Scientist: The target is an ABM domain-containing protein: MTEVLEITTLQLAGGLTAADFIDANTDINAYLRRQPGFRWRRIVQREDRTILDIVAYDDLARARAGAAGITGEMGDSPVHDTIDHSTVDWQMTTVLQHVEGPRR

The starting nanobody, numbered sequentially along its chain, is: EVQLVESGGGLVQAGESLRLSCAASGSISSAYYAGWYRQPPGKQREGVAAITFRGTIEYAESVKGRFAISKANAKNTVYLQMNSLRPEDTAVYYCKVLKDASTYWGQGTQVTVSS

Folding the sequences together gives this model.
């Protein structure tokens, strides 16, 4: 079983802030927690304000099923109104190596 | 794996119209995004028009009112109707589709608008 990261880069729709995007993801986060093989999600922002949304799954099949529901079951989510869809770059990636940091 | 083939480009005079077609080798009804981009000579590629999975249509400000995007799901084809063409619309036009967590681009079709 090889961990897969679904990686999405996007710009927000005009006039919206990162906080607006995070708020609009409440239902998406609940949806993700229900998905078989969902591991974690990290939403980060670059210095140029680009959002990088990373969702980890147990494997590619789980990642594809999770992603399909974003436009299916969750097609009416407010998150879709926060995204400039023309700026989206979307890909599945396979984790080749994971190195755990020392315990703190 | 989706292949995209653009057609309909060419040389036209200012004020004339062209219609671009982007034929996909597979279904685009479930695509997250289907759209048109262009790269003018010596400039970066820029977005022109798009249809999202919800059917929302978006246009670049410079083409609003002149260009119209449409999608024929039964034909797996995305169209760009370009009216009232201007010399600054001269560019290579590319089709882009996002589907199944993958980004697909066509090869591009040249549009040249002479004054």
């Amino acid at each position: 079983m090889t961990e897969v990261l679904e990686i999405t880069t996007l710009q927000l729709a005009g006039g919206l802030t990162a906080a607006d995007f995070i708020d609009a993801n409440t239902d998406i986060n609940a949806y993700l927690r229900r998905q078989p093989g969902f591991r974690w999600r990290r939403i980060v922002q670059r210095e140029d304000r680009t959002i990088l949304d990373i969702v980890a799954y147990d494997d590619l099949a789980r990642a594809r099923a999770g992603a399909a529901g974003i436009t299916g079951e969750m097609g009416d989510s407010p998150v879709h109104d926060t995204i400039d869809h023309s700026t989206v770059d979307w890909q599945m990636t396979t984790v080749l190596q994971h190195v755990e940091g020392p315990r703190r | 794996e989706v292949q995209l083939v653009e057609s309909g480009g060419g040389l036209v005079q200012a004020g004339e119209s062209l219609r671009l077609s982007c034929a996909a080798s597979g279904s685009i009804s479930s695509a997250y995004y289907a759209g048109w981009y262009r790269q003018p000579p010596g400039k970066q590629r820029e977005g022109v028009a798009a249809i999202t999975f919800r059917g929302t249509i978006e246009y670049a400000e410079s083409v609003k009112g002149r260009f119209a995007i449409s999608k024929a799901n039964a034909k797996n084809t995305v169209y760009l109707q370009m009216n009232s063409l201007r010399p600054e619309d001269t560019a290579v036009y590319y089709c882009k589709v996002l589907k199944d967590a993958s980004t697909y681009w066509g090869q591009g079709t040249q549009v040249t608008v002479s004054s």

Colleague: All structures and outcomes here are computed predictions, with nothing measured at the bench.

Scientist: The first trial is Y33F. The binder's Tyr33, in CDR1, rests against the target's His85 and Ser86. What happens without its hydroxyl?

Colleague: The modelled interface is essentially unchanged. Phe33 touches the same residues, so the hydroxyl seems to contribute little. The starting design remains the template.

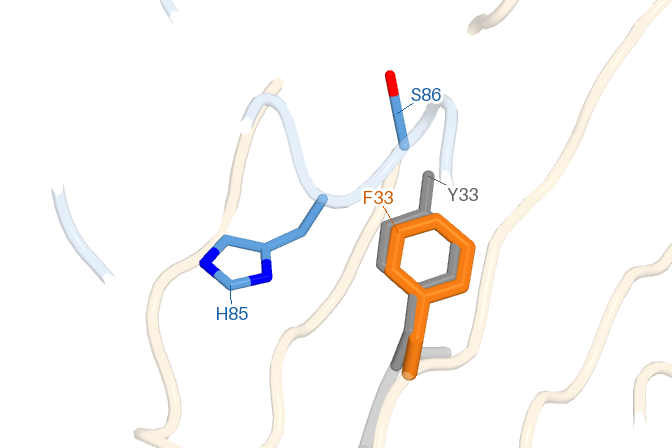
Y33F beside the target's His85 and Ser86, with the old side chain gray, the new one orange and target residues blue. These views use one predicted model apiece and draw its polar contacts as dashes; the text goes by what most predictions agree on, which may be fewer bonds.

Scientist: What about T103I? Thr103, in CDR3, hydrogen-bonds to the target's Asp89.

Colleague: The modelled interface deteriorates, and the binder has no reliable placement. Isoleucine keeps threonine's branched shape but lacks the hydroxyl, which probably leaves that carboxylate without its partner.

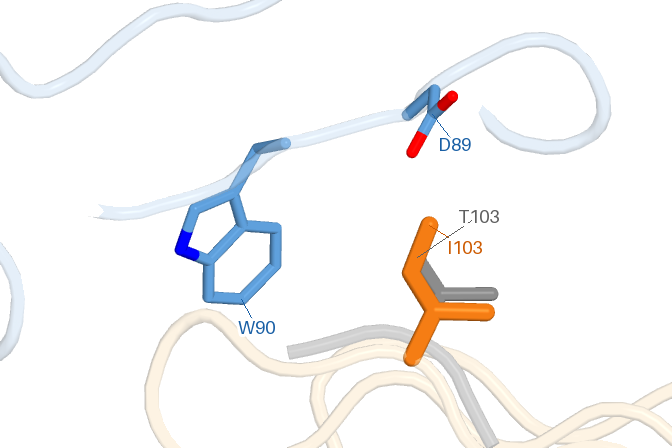
T103I with the target's Asp89 and Trp90.

Scientist: Next is T52E+F53Y+S102R. In CDR2, Thr52 touches the target's His85, while Phe53 meets its Thr71, Gly75 and His80. Ser102, in CDR3, just grazes the target's Trp90.

Colleague: Together they make the modelled interface deteriorate sharply, leaving no dependable pose. Glu52 might be repelled by the target's nearby acidic residues, but the three effects cannot be separated.

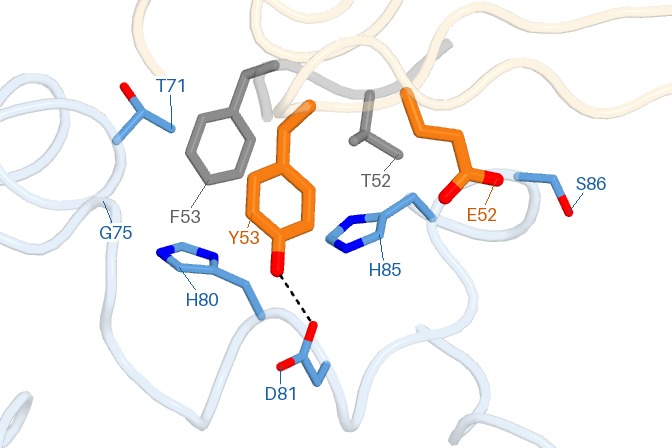
F53Y and T52E with the target's Thr71, Gly75, His80, Asp81, His85 and Ser86.

Scientist: And F53P alone, replacing that ring against the target's Thr71, Gly75 and His80?

Colleague: There is a large deterioration in the modelled interface, and the pose becomes uncertain. Proline lacks phenylalanine's reach and constrains the backbone, so it may both vacate that surface and distort CDR2.

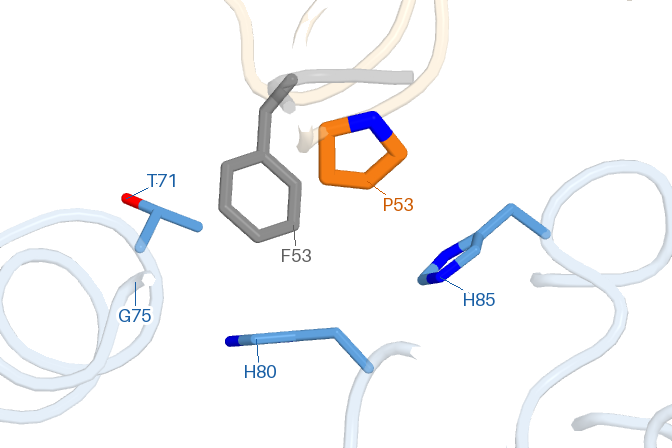
F53P with the target's Thr71, Gly75, His80 and His85.

Scientist: Now Y32R+L98M+T103Y. In CDR1, Tyr32 lies against the target's Thr71, His85, Val88 and Trp90, and hydrogen-bonds to His85. In CDR3, Leu98 shares Val88 and Trp90, and Thr103 bonds to Asp89.

Colleague: The modelled interface deteriorates badly, with no trustworthy arrangement of the chains. Putting a charge on a largely nonpolar patch could be costly, as could losing the threonine, though no single replacement can be blamed.

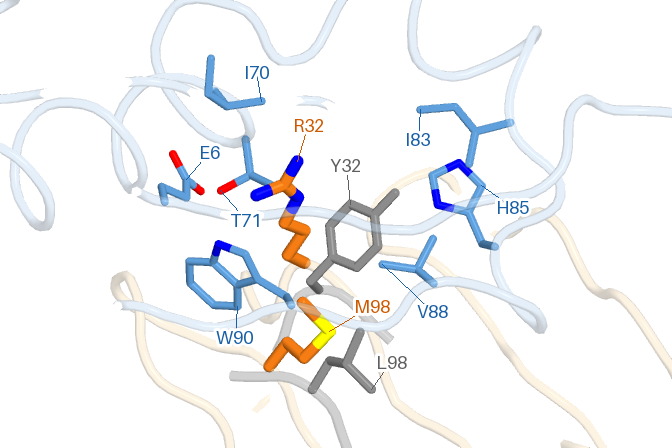
Y32R and L98M amid target residues including Thr71, His85, Val88 and Trp90.

Scientist: How does A101L fare? Ala101, in CDR3, sits against the target's Trp90, Gln91 and Met92.

Colleague: The modelled interface holds about level, so the template stays. Leu101 keeps Trp90 and Met92 and reaches the target's Glu6, Arg64 and Ala67, but leaves Gln91. The binder's Lys96 gains a hydrogen bond to the target's Ser86 backbone, while Phe53 loses Gly75. There is apparently room here, but little reward for filling it.

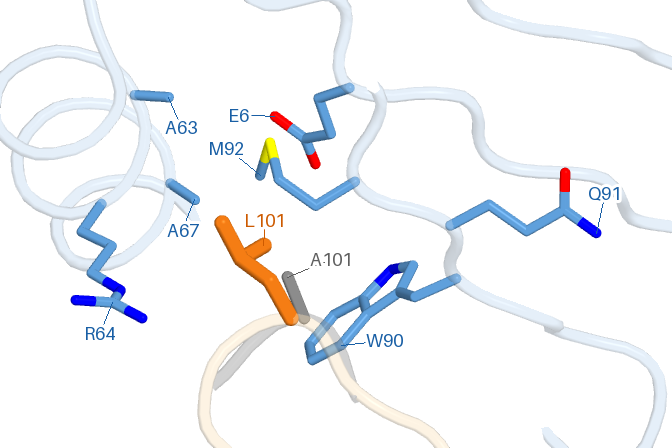
A101L among target residues including Glu6, Arg64, Ala67, Trp90 and Met92.

Scientist: Then comes Y32F+Y33L+A101G. Tyr32 has its hydrogen bond to the target's His85 and its contacts around Val88 and Trp90. Tyr33 touches His85 and Ser86, and Ala101 lies along the target strand from Trp90 to Met92.

Colleague: The modelled interface improves, and this becomes the template. Phe32 keeps the packing without the hydrogen bond, and Leu33 touches only His85. Gly101 makes a backbone hydrogen bond with the target's Gln91, and Ser102 now bonds to its Arg64. CDR3 may settle better against the strand, but the credit belongs to the set.

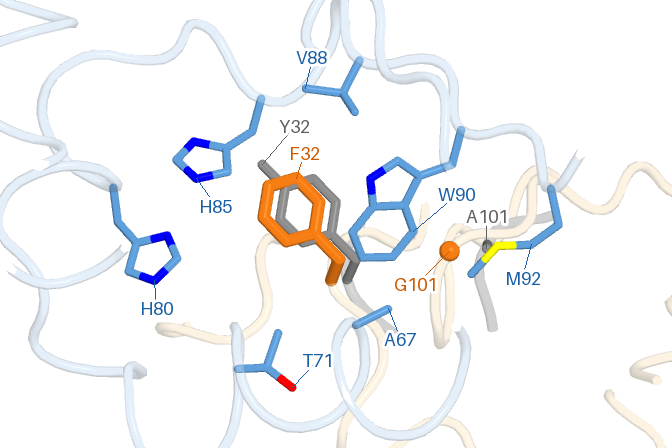
Y32F and A101G with target residues including Thr71, His85, Val88, Trp90 and Met92.

Scientist: On that template, what does L98W+D100E+S102G do? Leu98 contacts the target's Val88 and Trp90. The backbone of Asp100 hydrogen-bonds to the target's Arg64, and Ser102 bonds to it too.

Colleague: It makes the modelled interface deteriorate severely, and no convincing pose emerges. Tryptophan may be too bulky, and glycine gives up serine's hydroxyl, but neither explanation is isolated.

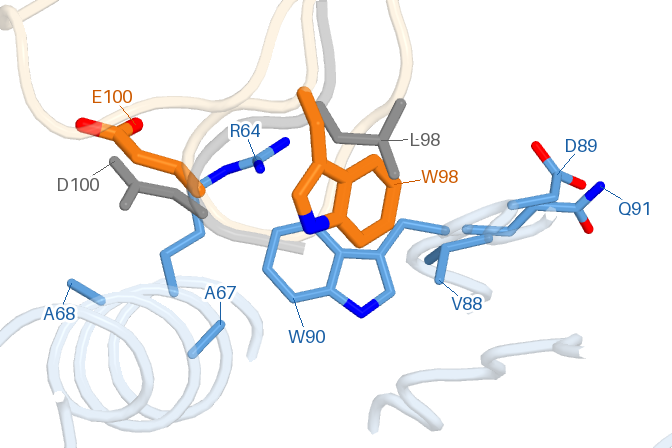
L98W and D100E, laid onto the template's pose, near target residues including Arg64, Val88 and Trp90.

Scientist: What about G101P, where the glycine shares a backbone hydrogen bond with the target's Gln91?

Colleague: The modelled interface deteriorates. Pro101 touches the target's Met92, and Lys96 gains a salt bridge to its Asp89. However, the Gln91 bond disappears, as do the bonds from Asp100 and Ser102 to Arg64 and Thr103's backbone pairing with Trp90. Proline's rigid ring and missing amide hydrogen probably disturb the whole stretch.

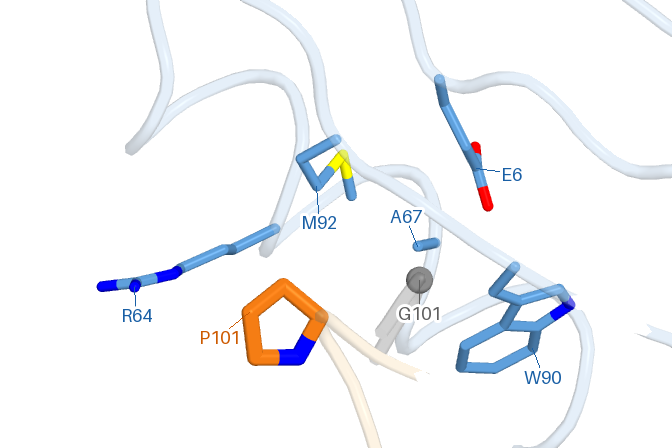
G101P with target residues including Arg64, Trp90 and Met92.

Scientist: L98I only moves a branch on the side chain touching the target's Val88 and Trp90. Does that register?

Colleague: Yes, the modelled interface improves, and Ile98 enters the template. It has the same partners, but Leu33 now touches the target's Ser86, and Arg54 in CDR2 hydrogen-bonds to the backbone of the target's Gly75 and Ser77. Branching nearer the backbone may seat the binder a little differently, helping distant contacts form.

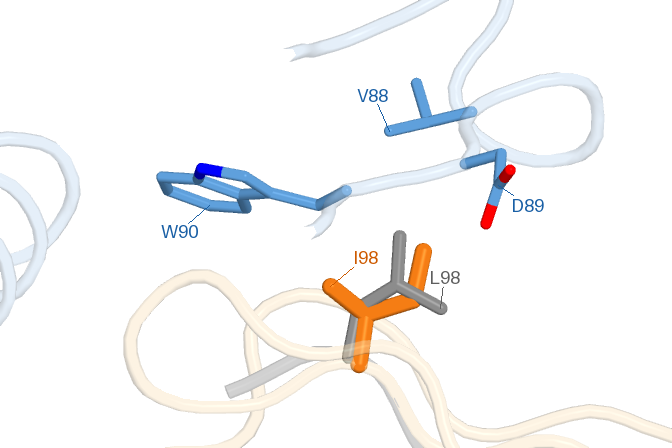
L98I with the target's Val88, Asp89 and Trp90.

Scientist: Next, L33Y+E58Q+T103S. Leu33 touches the target's His85 and Ser86, and Glu58 in CDR2 sits near the similarly charged target Asp84. Thr103 hydrogen-bonds to the target's Asp89 and the Trp90 backbone.

Colleague: The modelled interface deteriorates greatly, and the binder's position is unresolved. Gln58 should ease the repulsion and Ser103 retains a hydroxyl, yet any benefit is hidden in the combined result.

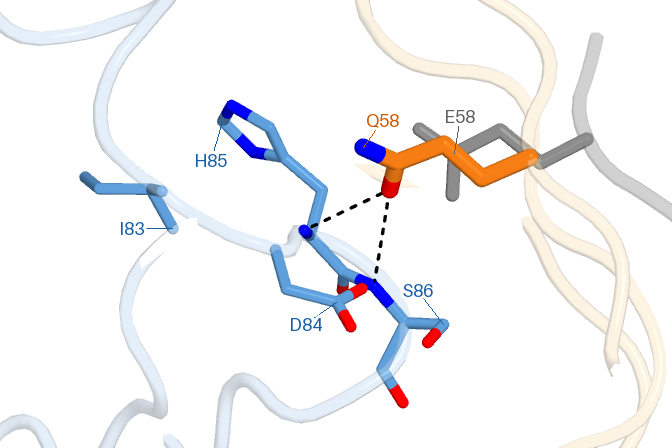
E58Q with the target's Ile83, Asp84, His85 and Ser86.

Scientist: And S102R by itself? Ser102 currently hydrogen-bonds to the target's Arg64.

Colleague: A steep deterioration of the modelled interface follows. Arg102 brings a positive charge close to Arg64, so repulsion is the likely cause. Asp100 loses its bond to that arginine, and CDR2 loses contacts with the target's Gly75 and Ser77. Tyr37 gains packing against the target's Ser86 and Glu58 a bond to its His85, without compensating.

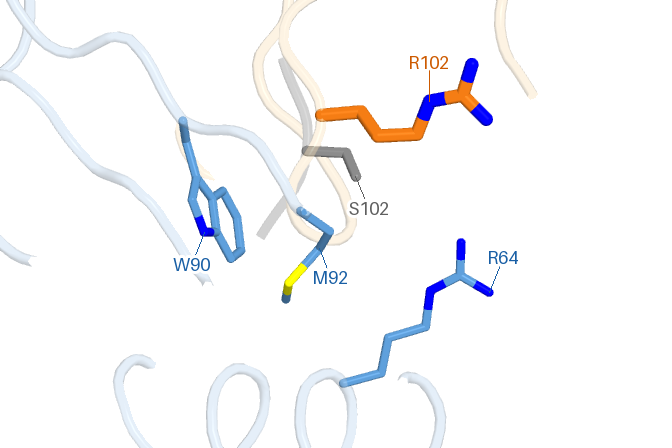
S102R with the target's Arg64, Trp90 and Met92.

Scientist: What does I98M do at the spot against the target's Val88 and Trp90?

Colleague: The modelled interface deteriorates markedly. Met98 touches both residues, and Asp100 picks up the target's Ala68, but the Leu33 and Arg54 contacts that arrived with isoleucine vanish. With leucine, isoleucine and methionine all nonpolar and sharing partners, shape probably decides, and a flexible, unbranched chain suits this spot poorly.

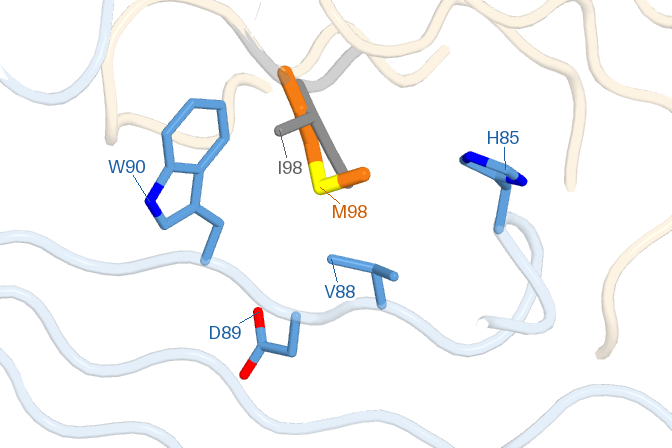
I98M with the target's His85, Val88, Asp89 and Trp90.

Scientist: G101A restores the original residue. In this template, Gly101 has backbone hydrogen bonds with the target's Gln91 and Met92. How does that go?

Colleague: The modelled interface improves, so Ala101 is carried forward. It nestles against the target's Trp90 and Met92 in place of those bonds, although Ser102 loses Arg64 and Phe53 loses Gly75. The methyl may add nonpolar contact and steady the loop without proline's restrictions. It also suggests that glycine was not what helped in the earlier triple replacement.

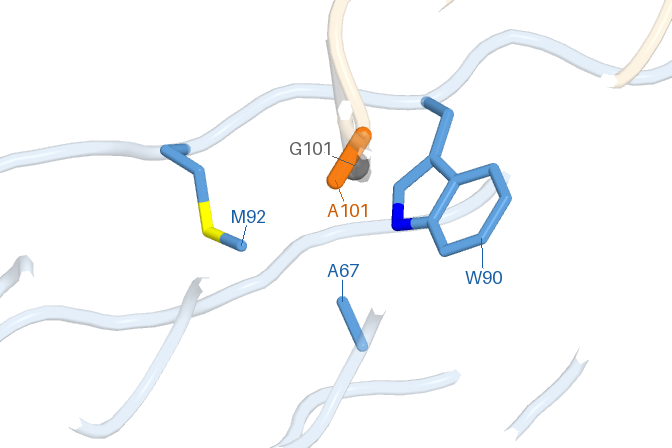
G101A with the target's Ala67, Trp90 and Met92.

Scientist: L33Y also restores an original residue, where leucine touches the target's His85 and Ser86. What happens?

Colleague: Here the modelled interface deteriorates sharply. Tyr33 touches the same residues, but Thr103 loses its hydrogen bond to the target's Asp89. The local contacts don't explain so large a drop. The starting design accommodated either aromatic ring, so perhaps the present arrangement leaves less room.

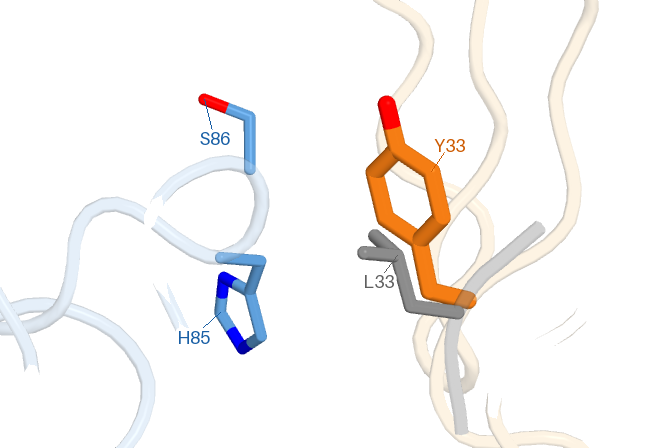
L33Y with the target's His85 and Ser86.

Scientist: Now F53S+R54N+A101V. Phe53 contacts the target's Thr71 and His80. Arg54 lies against His80, forms a salt bridge with the target's Asp81 and bonds to the backbone of its Gly75 and Ser77. Ala101 touches Trp90 and Met92.

Colleague: The modelled interface deteriorates heavily, with no credible pose. Losing both the ring and the positive charge from CDR2 is a plausible cause, though valine's share is unknown.

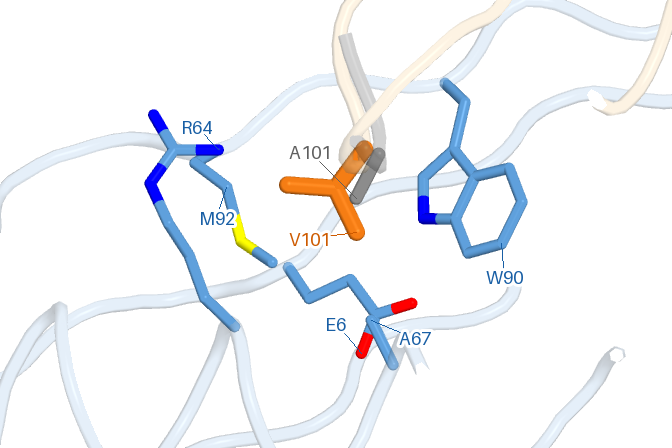
A101V, laid onto the template's pose, near target residues including Arg64, Trp90 and Met92.

Scientist: And L33S, putting a small polar residue where leucine meets the target's His85 and Ser86?

Colleague: That brings a large deterioration in the modelled interface, and the placement is again unreliable. Serine is probably too short to cover that surface, so this template seems to favor a medium-sized nonpolar side chain.

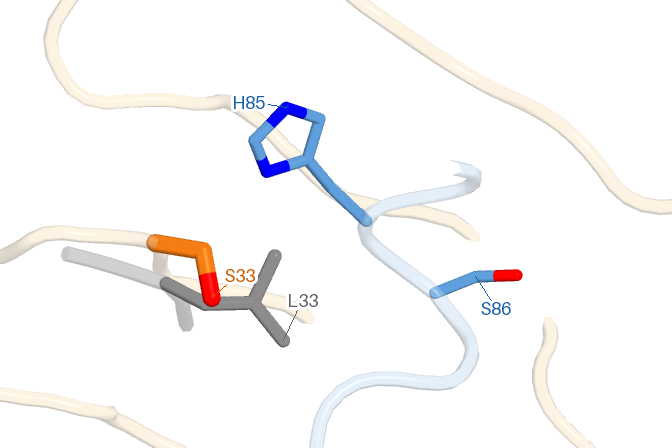
L33S with the target's His85 and Ser86.

Scientist: Which design comes out best overall?

Colleague: The one carrying Y32F+Y33L+L98I, with Ala101 as it began. Its modelled interface is confidently placed and improves greatly on the start. Its sequence is: EVQLVESGGGLVQAGESLRLSCAASGSISSAFLAGWYRQPPGKQREGVAAITFRGTIEYAESVKGRFAISKANAKNTVYLQMNSLRPEDTAVYYCKVIKDASTYWGQGTQVTVSS

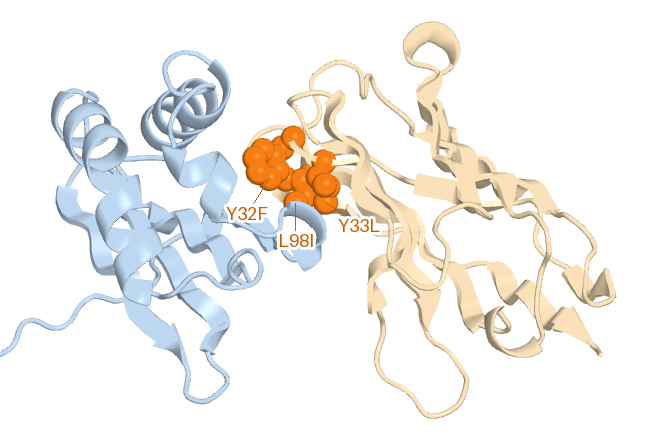
The final complex, with the target pale blue, the binder pale orange and side chains that differ from the start as orange spheres.

Scientist: So what does this target want from a binder?

Colleague: The predictions favor well-shaped nonpolar side chains around the target's His85, Val88 and Trp90: an aromatic ring at binder position 32, leucine at 33 and isoleucine at 98. The case for Phe32 over tyrosine rests only on a combined trial. Alanine at 101 is enough to meet the target's Trp90 and Met92.

In CDR2, they favor keeping Phe53 against the target's Thr71 and His80. Arg54 complements the target's Asp81, although it is never replaced alone. Thr103 supplies a hydroxyl for the target's Asp89 and pairs with the Trp90 backbone. The binder's Tyr37 and Lys96 also bond to the target's backbone, but are untested.

The predictions argue against proline at 53 or 101, isoleucine at 103, methionine at 98, and a positive charge at 102 beside the target's Arg64. Once the other replacements are in place, they also disfavor both bulky tyrosine and small serine at 33.